Client: What surface does the binder cover on this target, a metallophosphoesterase from Pseudonocardiaceae?

Consultant: A largely nonpolar helical patch, rich in alanine and leucine, with charged residues and loops at its edges. Every structure and binding outcome here is a prediction from modeled complexes, with nothing measured.

Client: Here is the target: MATLTALVGPPGAGKTTARSWWPAAQVISLDDLRGALSRCGCPNDQDTTPIAVAAAFAAARHALTAGQDVLWDATNATTGRRDALLRLAAETGSGTAAVVLLPPLQVALARNAARSDSPCSCGWPRRVPADVVTSMHAAITADLPGLPAEGWGRTEIYREH

And the starting minibinder, our first template: MSEAERRRERRRRWREESGYDLHENLRIFLRDKFNNPEDMRAFARDFVAELRRTFGEERREIVEFLTDILHRVVDEFLEEEQ

Modelled complex:
């Protein structure tokens, strides 16, 4: 039985580093898909997001149906996004894990601020605005007590740097 | 003009000048991910289903356009394998 592992965390939470914790999983990253599907190659082109999300769900379904573990690398900051992943896992008979990366807000802000902010020719900024990082961090913090009730087979929370 | 407006204008010009080709982008994406046409066909079926969920009935014309492109990419791959 394959497992769908969903990362949950704001920009700057260390999600890219955490990918290595599942070396046998197929990583499905919305940033990577936007980069692969946008004309400019930029992972931040939000005009590509609807097609990238559709491709992500199709790729996850394909892998899970084949018995391949999936790591879903996105912020997953909303209940609706997480519910869609749980539905996908149920439809494929897969197990589920939510892995929350939620370092202190100032750590996430510092890591996000260290990213390049050179604009792509597409016009979208590469760095997420600090107030968006703050809002996501707060939303995920507020959701933590309710995560087990969402239906995940396992919930893990990491508050480390 | 604001920085945000200048960024949006550069993006618009880039798209117009480069002749953005969604068919080519999807061909590159699918050929990078799948090394045989049977796996690609299975993925394309699921991708079309997700596109229907994303765009819904209100945007049916977009789904039909994208579906036609996906089918052409699969057919091109099948023809190369023969």
């Amino acid at each position: 039985m394959a497992t769908l592992t969903a990362l949950v965390g704001p920009p700057g939470a260390g999600k890219t580093t955490a990918r290595s914790w599942w070396p046998a999983a197929q990583v499905i990253s919305l940033d990577d898909l936007r980069g692969a599907l946008s004309r400019c190659g930029c992972p931040n082109d939000q005009d590509t997001t609807p097609i990238a999300v559709a491709a992500a769900f199709a790729a996850a379904r394909h892998a899970l149906t084949a018995g391949q573990d999936v790591l879903w690398d996105a912020t997953n900051a909303t209940t609706g996004r997480r519910d869609a992943l749980l539905r996908l896992a149920a439809e494929t008979g897969s197990g589920t894990a939510a892995v929350v990366l939620l370092p202190p807000l100032q750590v996430a802000l510092a890591r996000n601020a260290a990213r390049s902010d050179s604009p792509c020719s597409c016009g979208w900024p590469r760095r997420v605005p600090a107030d968006v990082v703050t809002s996501m961090h707060a939303a995920i913090t507020a959701d933590l007590p309710g995560l087990p009730a969402e239906g995940w087979g396992r919930t893990e929370i990491y508050r480390e740097h | 003009m604001s920085e945000a407006e200048r960024r949006r204008e550069r993006r618009r010009r880039w798209r117009e000048e480069s002749g953005y080709d969604l068919h080519e982008n999807l061909r590159i994406f699918l050929r990078d991910k799948f090394n045989n046409p049977e796996d690609m066909r299975a993925f394309a079926r699921d991708f079309v289903a997700e596109l229907r969920r994303t765009f819904g009935e209100e945007r049916r014309e977009i789904v039909e356009f994208l579906t036609d492109i996906l089918h052409r990419v699969v057919d091109e791959f099948l023809e190369e394998e023969q």

Take R11L/R53Q. Binder Arg11 forms a salt bridge with target Asp47 and rests against Cys122 and Trp124, while binder Arg53 lies near the like-charged target Arg61. Does this variant show enhanced affinity over the template?

Consultant: No, predicted affinity is diminished. Neither new residue keeps a steady contact. Losing the salt bridge probably costs more than relieving the repulsion gains.

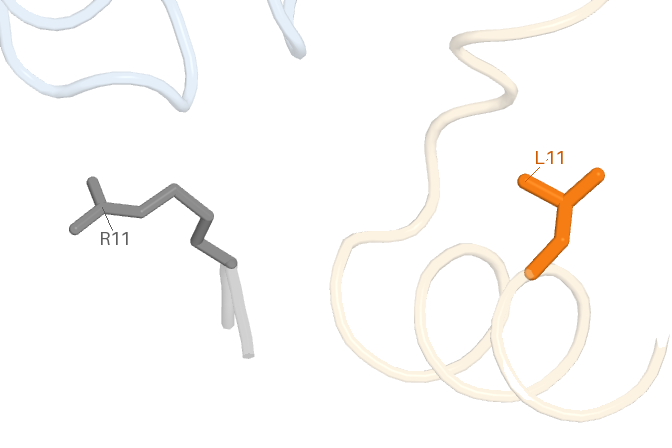
R11L, with the old binder overlaid on the new pose and no target residue near enough to draw; close-ups show old side chains gray, new ones orange and target residues blue. Dashes in these pictures mark polar contacts in a single prediction; the description keeps to bonds found in a majority of the models.

Client: R11K/Y20L changes Arg11 again, plus the binder's loop residue Tyr20, which lies against target Arg39. Does it help or hurt?

Consultant: It hurts predicted binding. Lys11 has no lasting contact, and Leu20 only grazes Arg39. Positive charge alone may not replace arginine's reach and flat guanidinium group, though either mutation could be responsible.

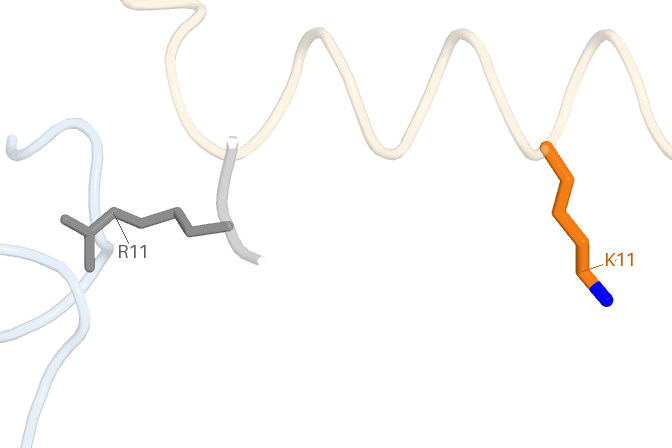
R11K, with the old binder overlaid on the new pose and no target residue in range.

Client: Y20F/F43L alters Tyr20 along with Phe43, which covers target Ala58 and Ala59 from the binder's third helix. How would you categorize it?

Consultant: Strongly affinity-reducing, by prediction. No reliable pose emerges, so contacts cannot say whether the missing hydroxyl or the missing ring matters more.

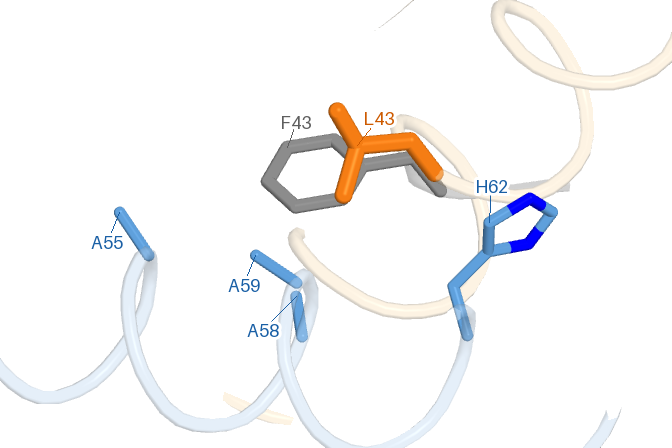
F43L with target Ala55, Ala58, Ala59 and His62.

Client: Y20A/T54N replaces Tyr20 and binder Thr54, which touches target Pro50. Is it predicted to be the better binder?

Consultant: No, far worse. Both positions lose their contacts, and binder Arg11 leaves target Cys122 and Trp124. Alanine is probably too short to reach Arg39, and asparagine lacks threonine's methyl for packing against proline.

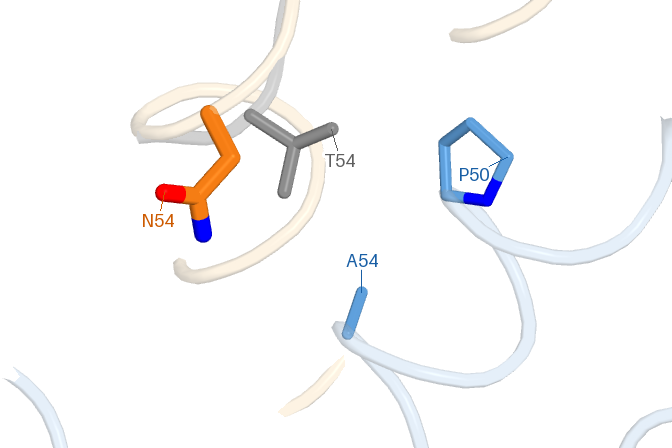
T54N with target Pro50 and Ala54.

Client: Phe29, in the binder's second helix, contacts target Leu33, Leu37 and Ala55. Does F29Y leave binding better or worse?

Consultant: Better, in the prediction, so it becomes the template. Tyr29 keeps both leucines but not Ala55, while binder Leu26 gains target Leu37 and binder Phe55 gains target Ile51. The hydroxyl has no evident partner, so the benefit may come from neighboring packing.

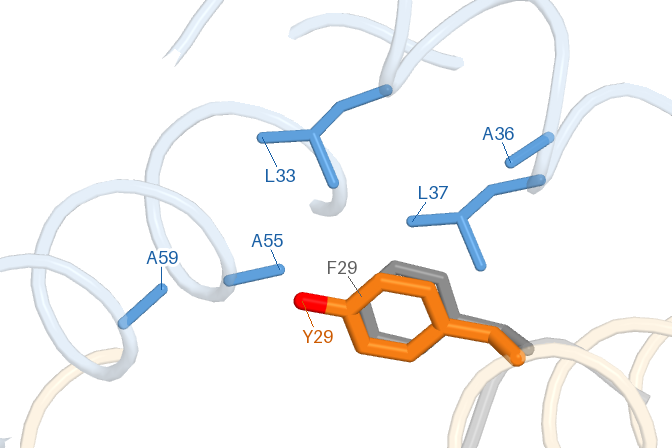
F29Y with target Leu33, Ala36, Leu37, Ala55 and Ala59.

Client: H23G/R72K changes residues in the binder's second and fourth helices, neither in steady contact with the target. Is affinity enhanced?

Consultant: Yes, predicted affinity is enhanced, and both mutations join the template. Neither new residue engages the target, so the contacts leave this gain unexplained.

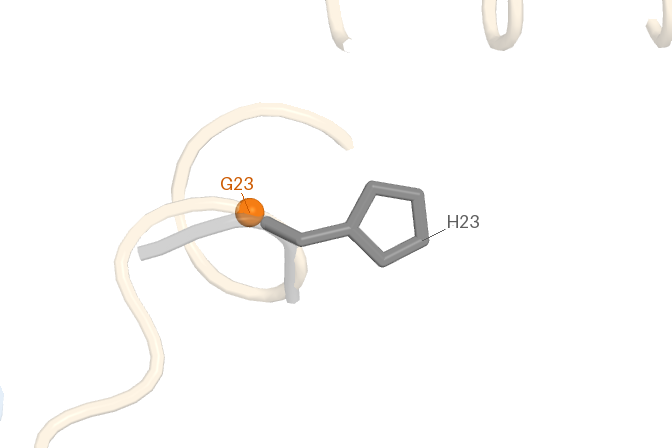
H23G, with no target residue close enough to draw.

Client: Binder Arg15 forms a salt bridge with target Asp47, and binder Phe55 sits on target Pro50 and Ile51. Does R15S/F55P help or hurt?

Consultant: It hurts badly in the model. Both positions disengage and the pose shifts. Serine cannot supply the charge, and proline likely disturbs the third helix, whose Leu51 and Thr54 also lose contacts.

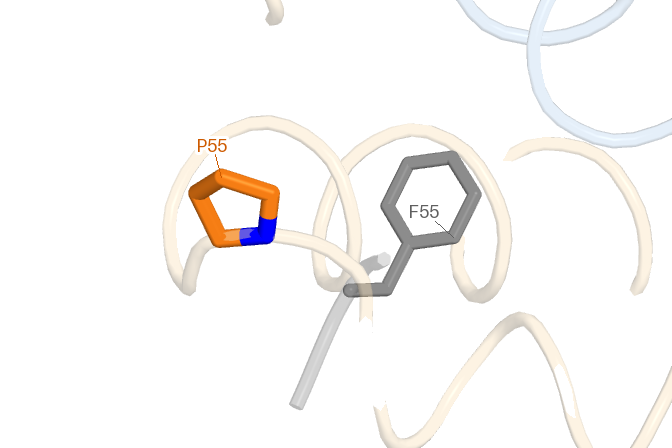
F55P, with the old binder overlaid on the new pose and no target residue nearby.

Client: Categorize R11M/F47I. Binder Arg11 now meets target Asp47 and Trp124, and binder Phe47 spans target Ala54, Ala55 and Ala58.

Consultant: Predicted to be affinity-reducing. Met11 touches Asp47 but cannot pair with its charge, and Ile47 no longer reaches Ala58. Either loss could contribute.

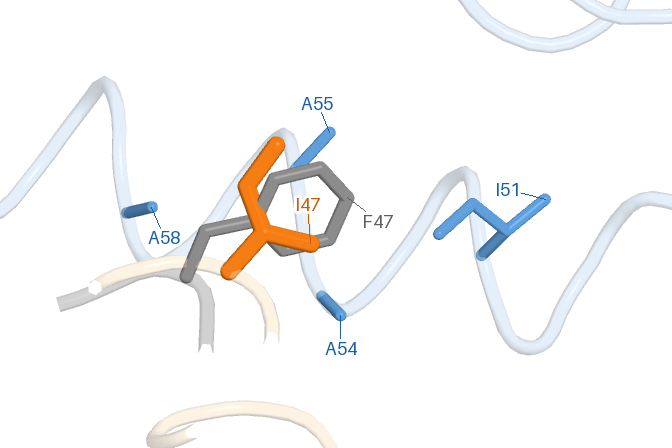
F47I with target Ile51, Ala54, Ala55 and Ala58.

Client: Y29I/F43L replaces binder Tyr29, on target Leu33 and Leu37, and binder Phe43, on target Ala58 and Ala59. Is this the better binder?

Consultant: No, it is predicted to be much worse, with no dependable pose. Broad rings may cover this patch better than branched side chains. Both variants containing F43L fare this way, but neither isolates it.

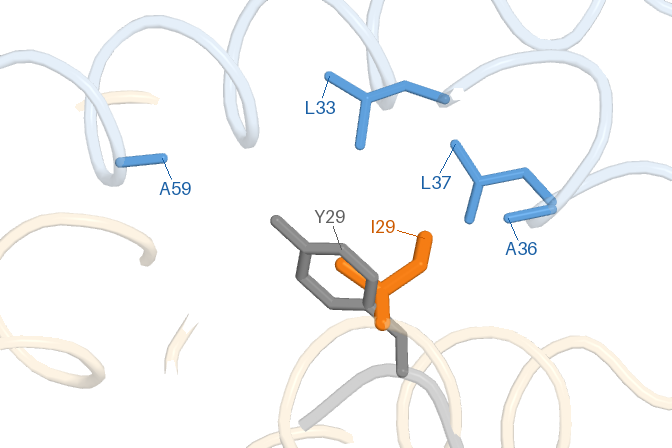
Y29I with target Leu33, Ala36, Leu37 and Ala59.

Client: Binder Asn25 touches target Leu37 and hydrogen-bonds to the backbone there and at Ser38. Binder Asp46 lies against target Ala58 and Arg61. Does N25R/D46L leave binding better or worse?

Consultant: Better, as modeled, and both mutations are carried forward. Arg25 still touches Leu37 and bonds to the backbone of Ser38 and Arg39, while Leu46 adds target His62. Longer reach and extra nonpolar packing plausibly outweigh the losses, which include binder Glu50's salt bridge with Arg61.

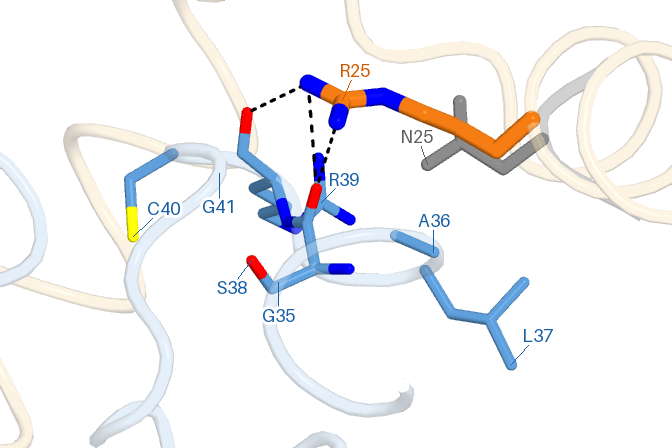
N25R with the target stretch from Gly35 to Gly41.

Client: W14Q/F43V changes binder Trp14, which leans on target Arg39, Cys40 and Ser121, and Phe43 over the target alanines. Is affinity enhanced?

Consultant: No, predicted affinity is greatly diminished. Gln14 has no stable contact, whereas Val43 keeps Ala58 and Ala59 and adds target His62. That points toward losing tryptophan's broad face, though valine may also fill its space less well.

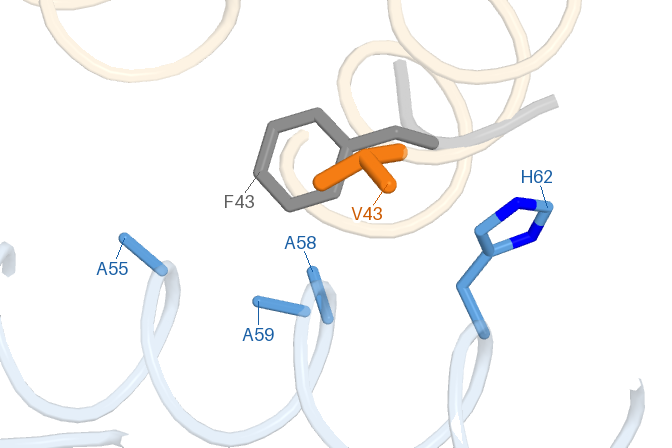
F43V with target Ala55, Ala58, Ala59 and His62.

Client: R11F/E50N replaces binder Arg11, at target Asp47 and Trp124, and binder Glu50, lying along target Ala54, Phe57 and Ala58. Help or hurt?

Consultant: It hurts predicted binding severely. The binder adopts a different pose, with Phe11 disengaged and Asn50 touching target Ala36 and bonding to its backbone. The salt bridge and glutamate's longer side chain may both support the original placement.

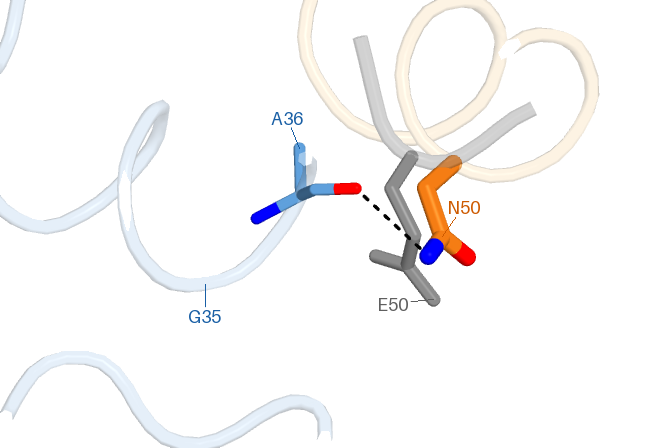
E50N with target Gly35 and Ala36, the old binder overlaid on the new pose.

Client: Binder Leu46 contacts target Ala58, Arg61 and His62, and binder Leu66 contacts target Ile51. How do you categorize L46I/L66I?

Consultant: About affinity-neutral in the prediction, so the template stays. Both isoleucines keep the same partners, suggesting that these sites tolerate different branching in a nonpolar side chain of equal size.

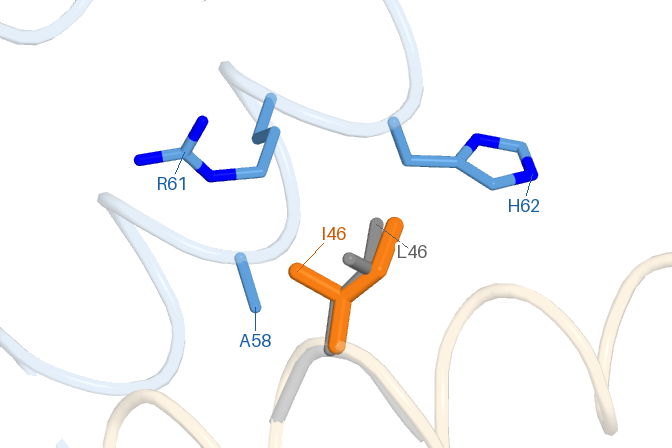
L46I with target Ala58, Arg61 and His62.

Client: R25W/L51F changes binder Arg25, which meets the target from Leu37 to Arg39, and binder Leu51, against target Ala54. Is it predicted to bind better?

Consultant: No, far worse, and the pose is too uncertain to interpret. Tryptophan may fail to reproduce arginine's backbone hydrogen bonds, or phenylalanine may crowd Ala54.

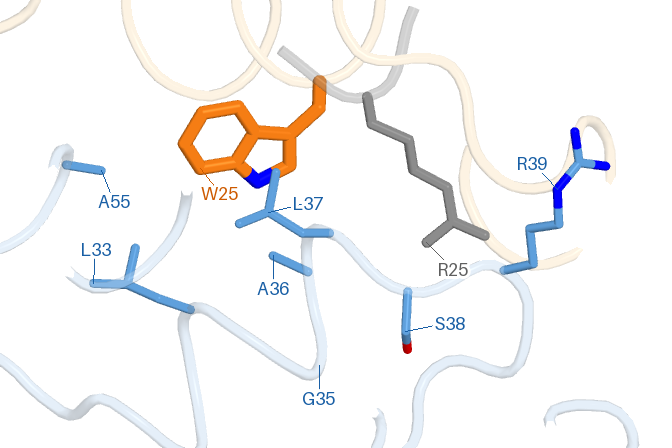
R25W with target Leu33, Leu37, Ser38, Arg39 and their neighbors.

Client: Binder loop residue Phe34 just brushes target His62, and Leu46 covers target Ala58, Arg61 and His62. Does F34M/L46N leave binding better or worse?

Consultant: Much worse, by prediction. Met34 settles against His62 and binder Glu50 regains its salt bridge, but Asn46 loses His62. A polar residue seems to suit position 46 poorly, although the methionine's effect cannot be separated out.

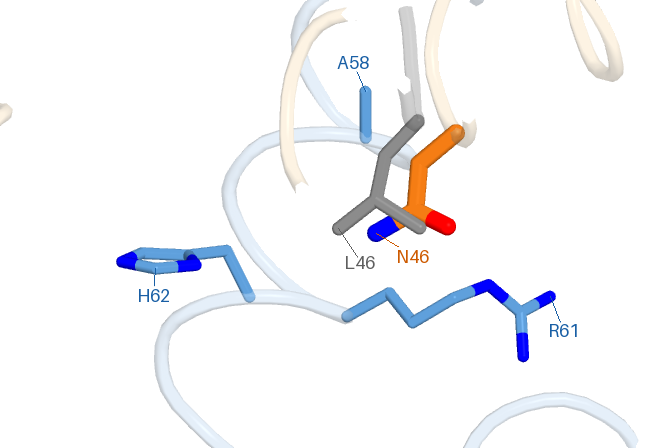
L46N with target Ala58, Arg61 and His62.

Client: Which design is best overall?

Consultant: The template carrying H23G/N25R/F29Y/D46L/R72K, predicted to bind far better than the start, with a confidently modeled interface: MSEAERRRERRRRWREESGYDLGERLRIYLRDKFNNPEDMRAFARLFVAELRRTFGEERREIVEFLTDILHKVVDEFLEEEQ

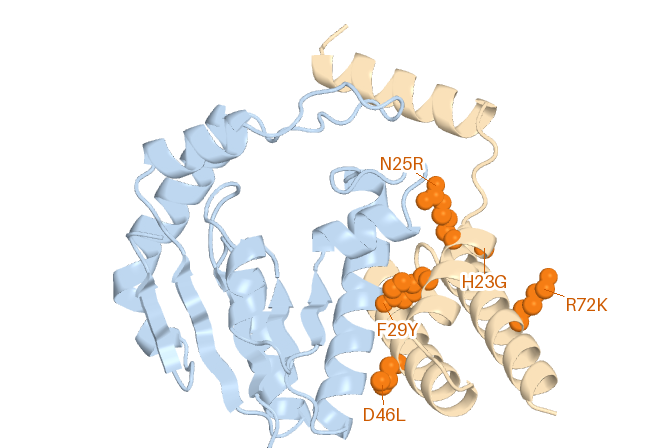
The final complex, with the target pale blue, the binder pale orange and side chains that differ from the start as orange spheres.

Client: So what does this target want from a binder?

Consultant: The predictions favor nonpolar coverage of the target helix from Pro50 to His62: binder Phe43, Phe47 and Phe55, leucine or isoleucine at 46 and 66, and Glu50, Leu51 and Thr54 alongside. Tyrosine at 29, the only mutation assessed alone, suits target Leu33. Around target Arg39, they favor the rings of binder Trp14 and Tyr20, with Arg25 donating hydrogen bonds to the backbone. Binder Arg11 should keep its salt bridge with target Asp47.

They disfavor replacing Arg11, trading interface rings for smaller side chains, proline in the third helix, a polar residue at 46, and bulky rings at 25 and 51 together. Those warnings all come from paired mutations, so blame for any single position remains an inference.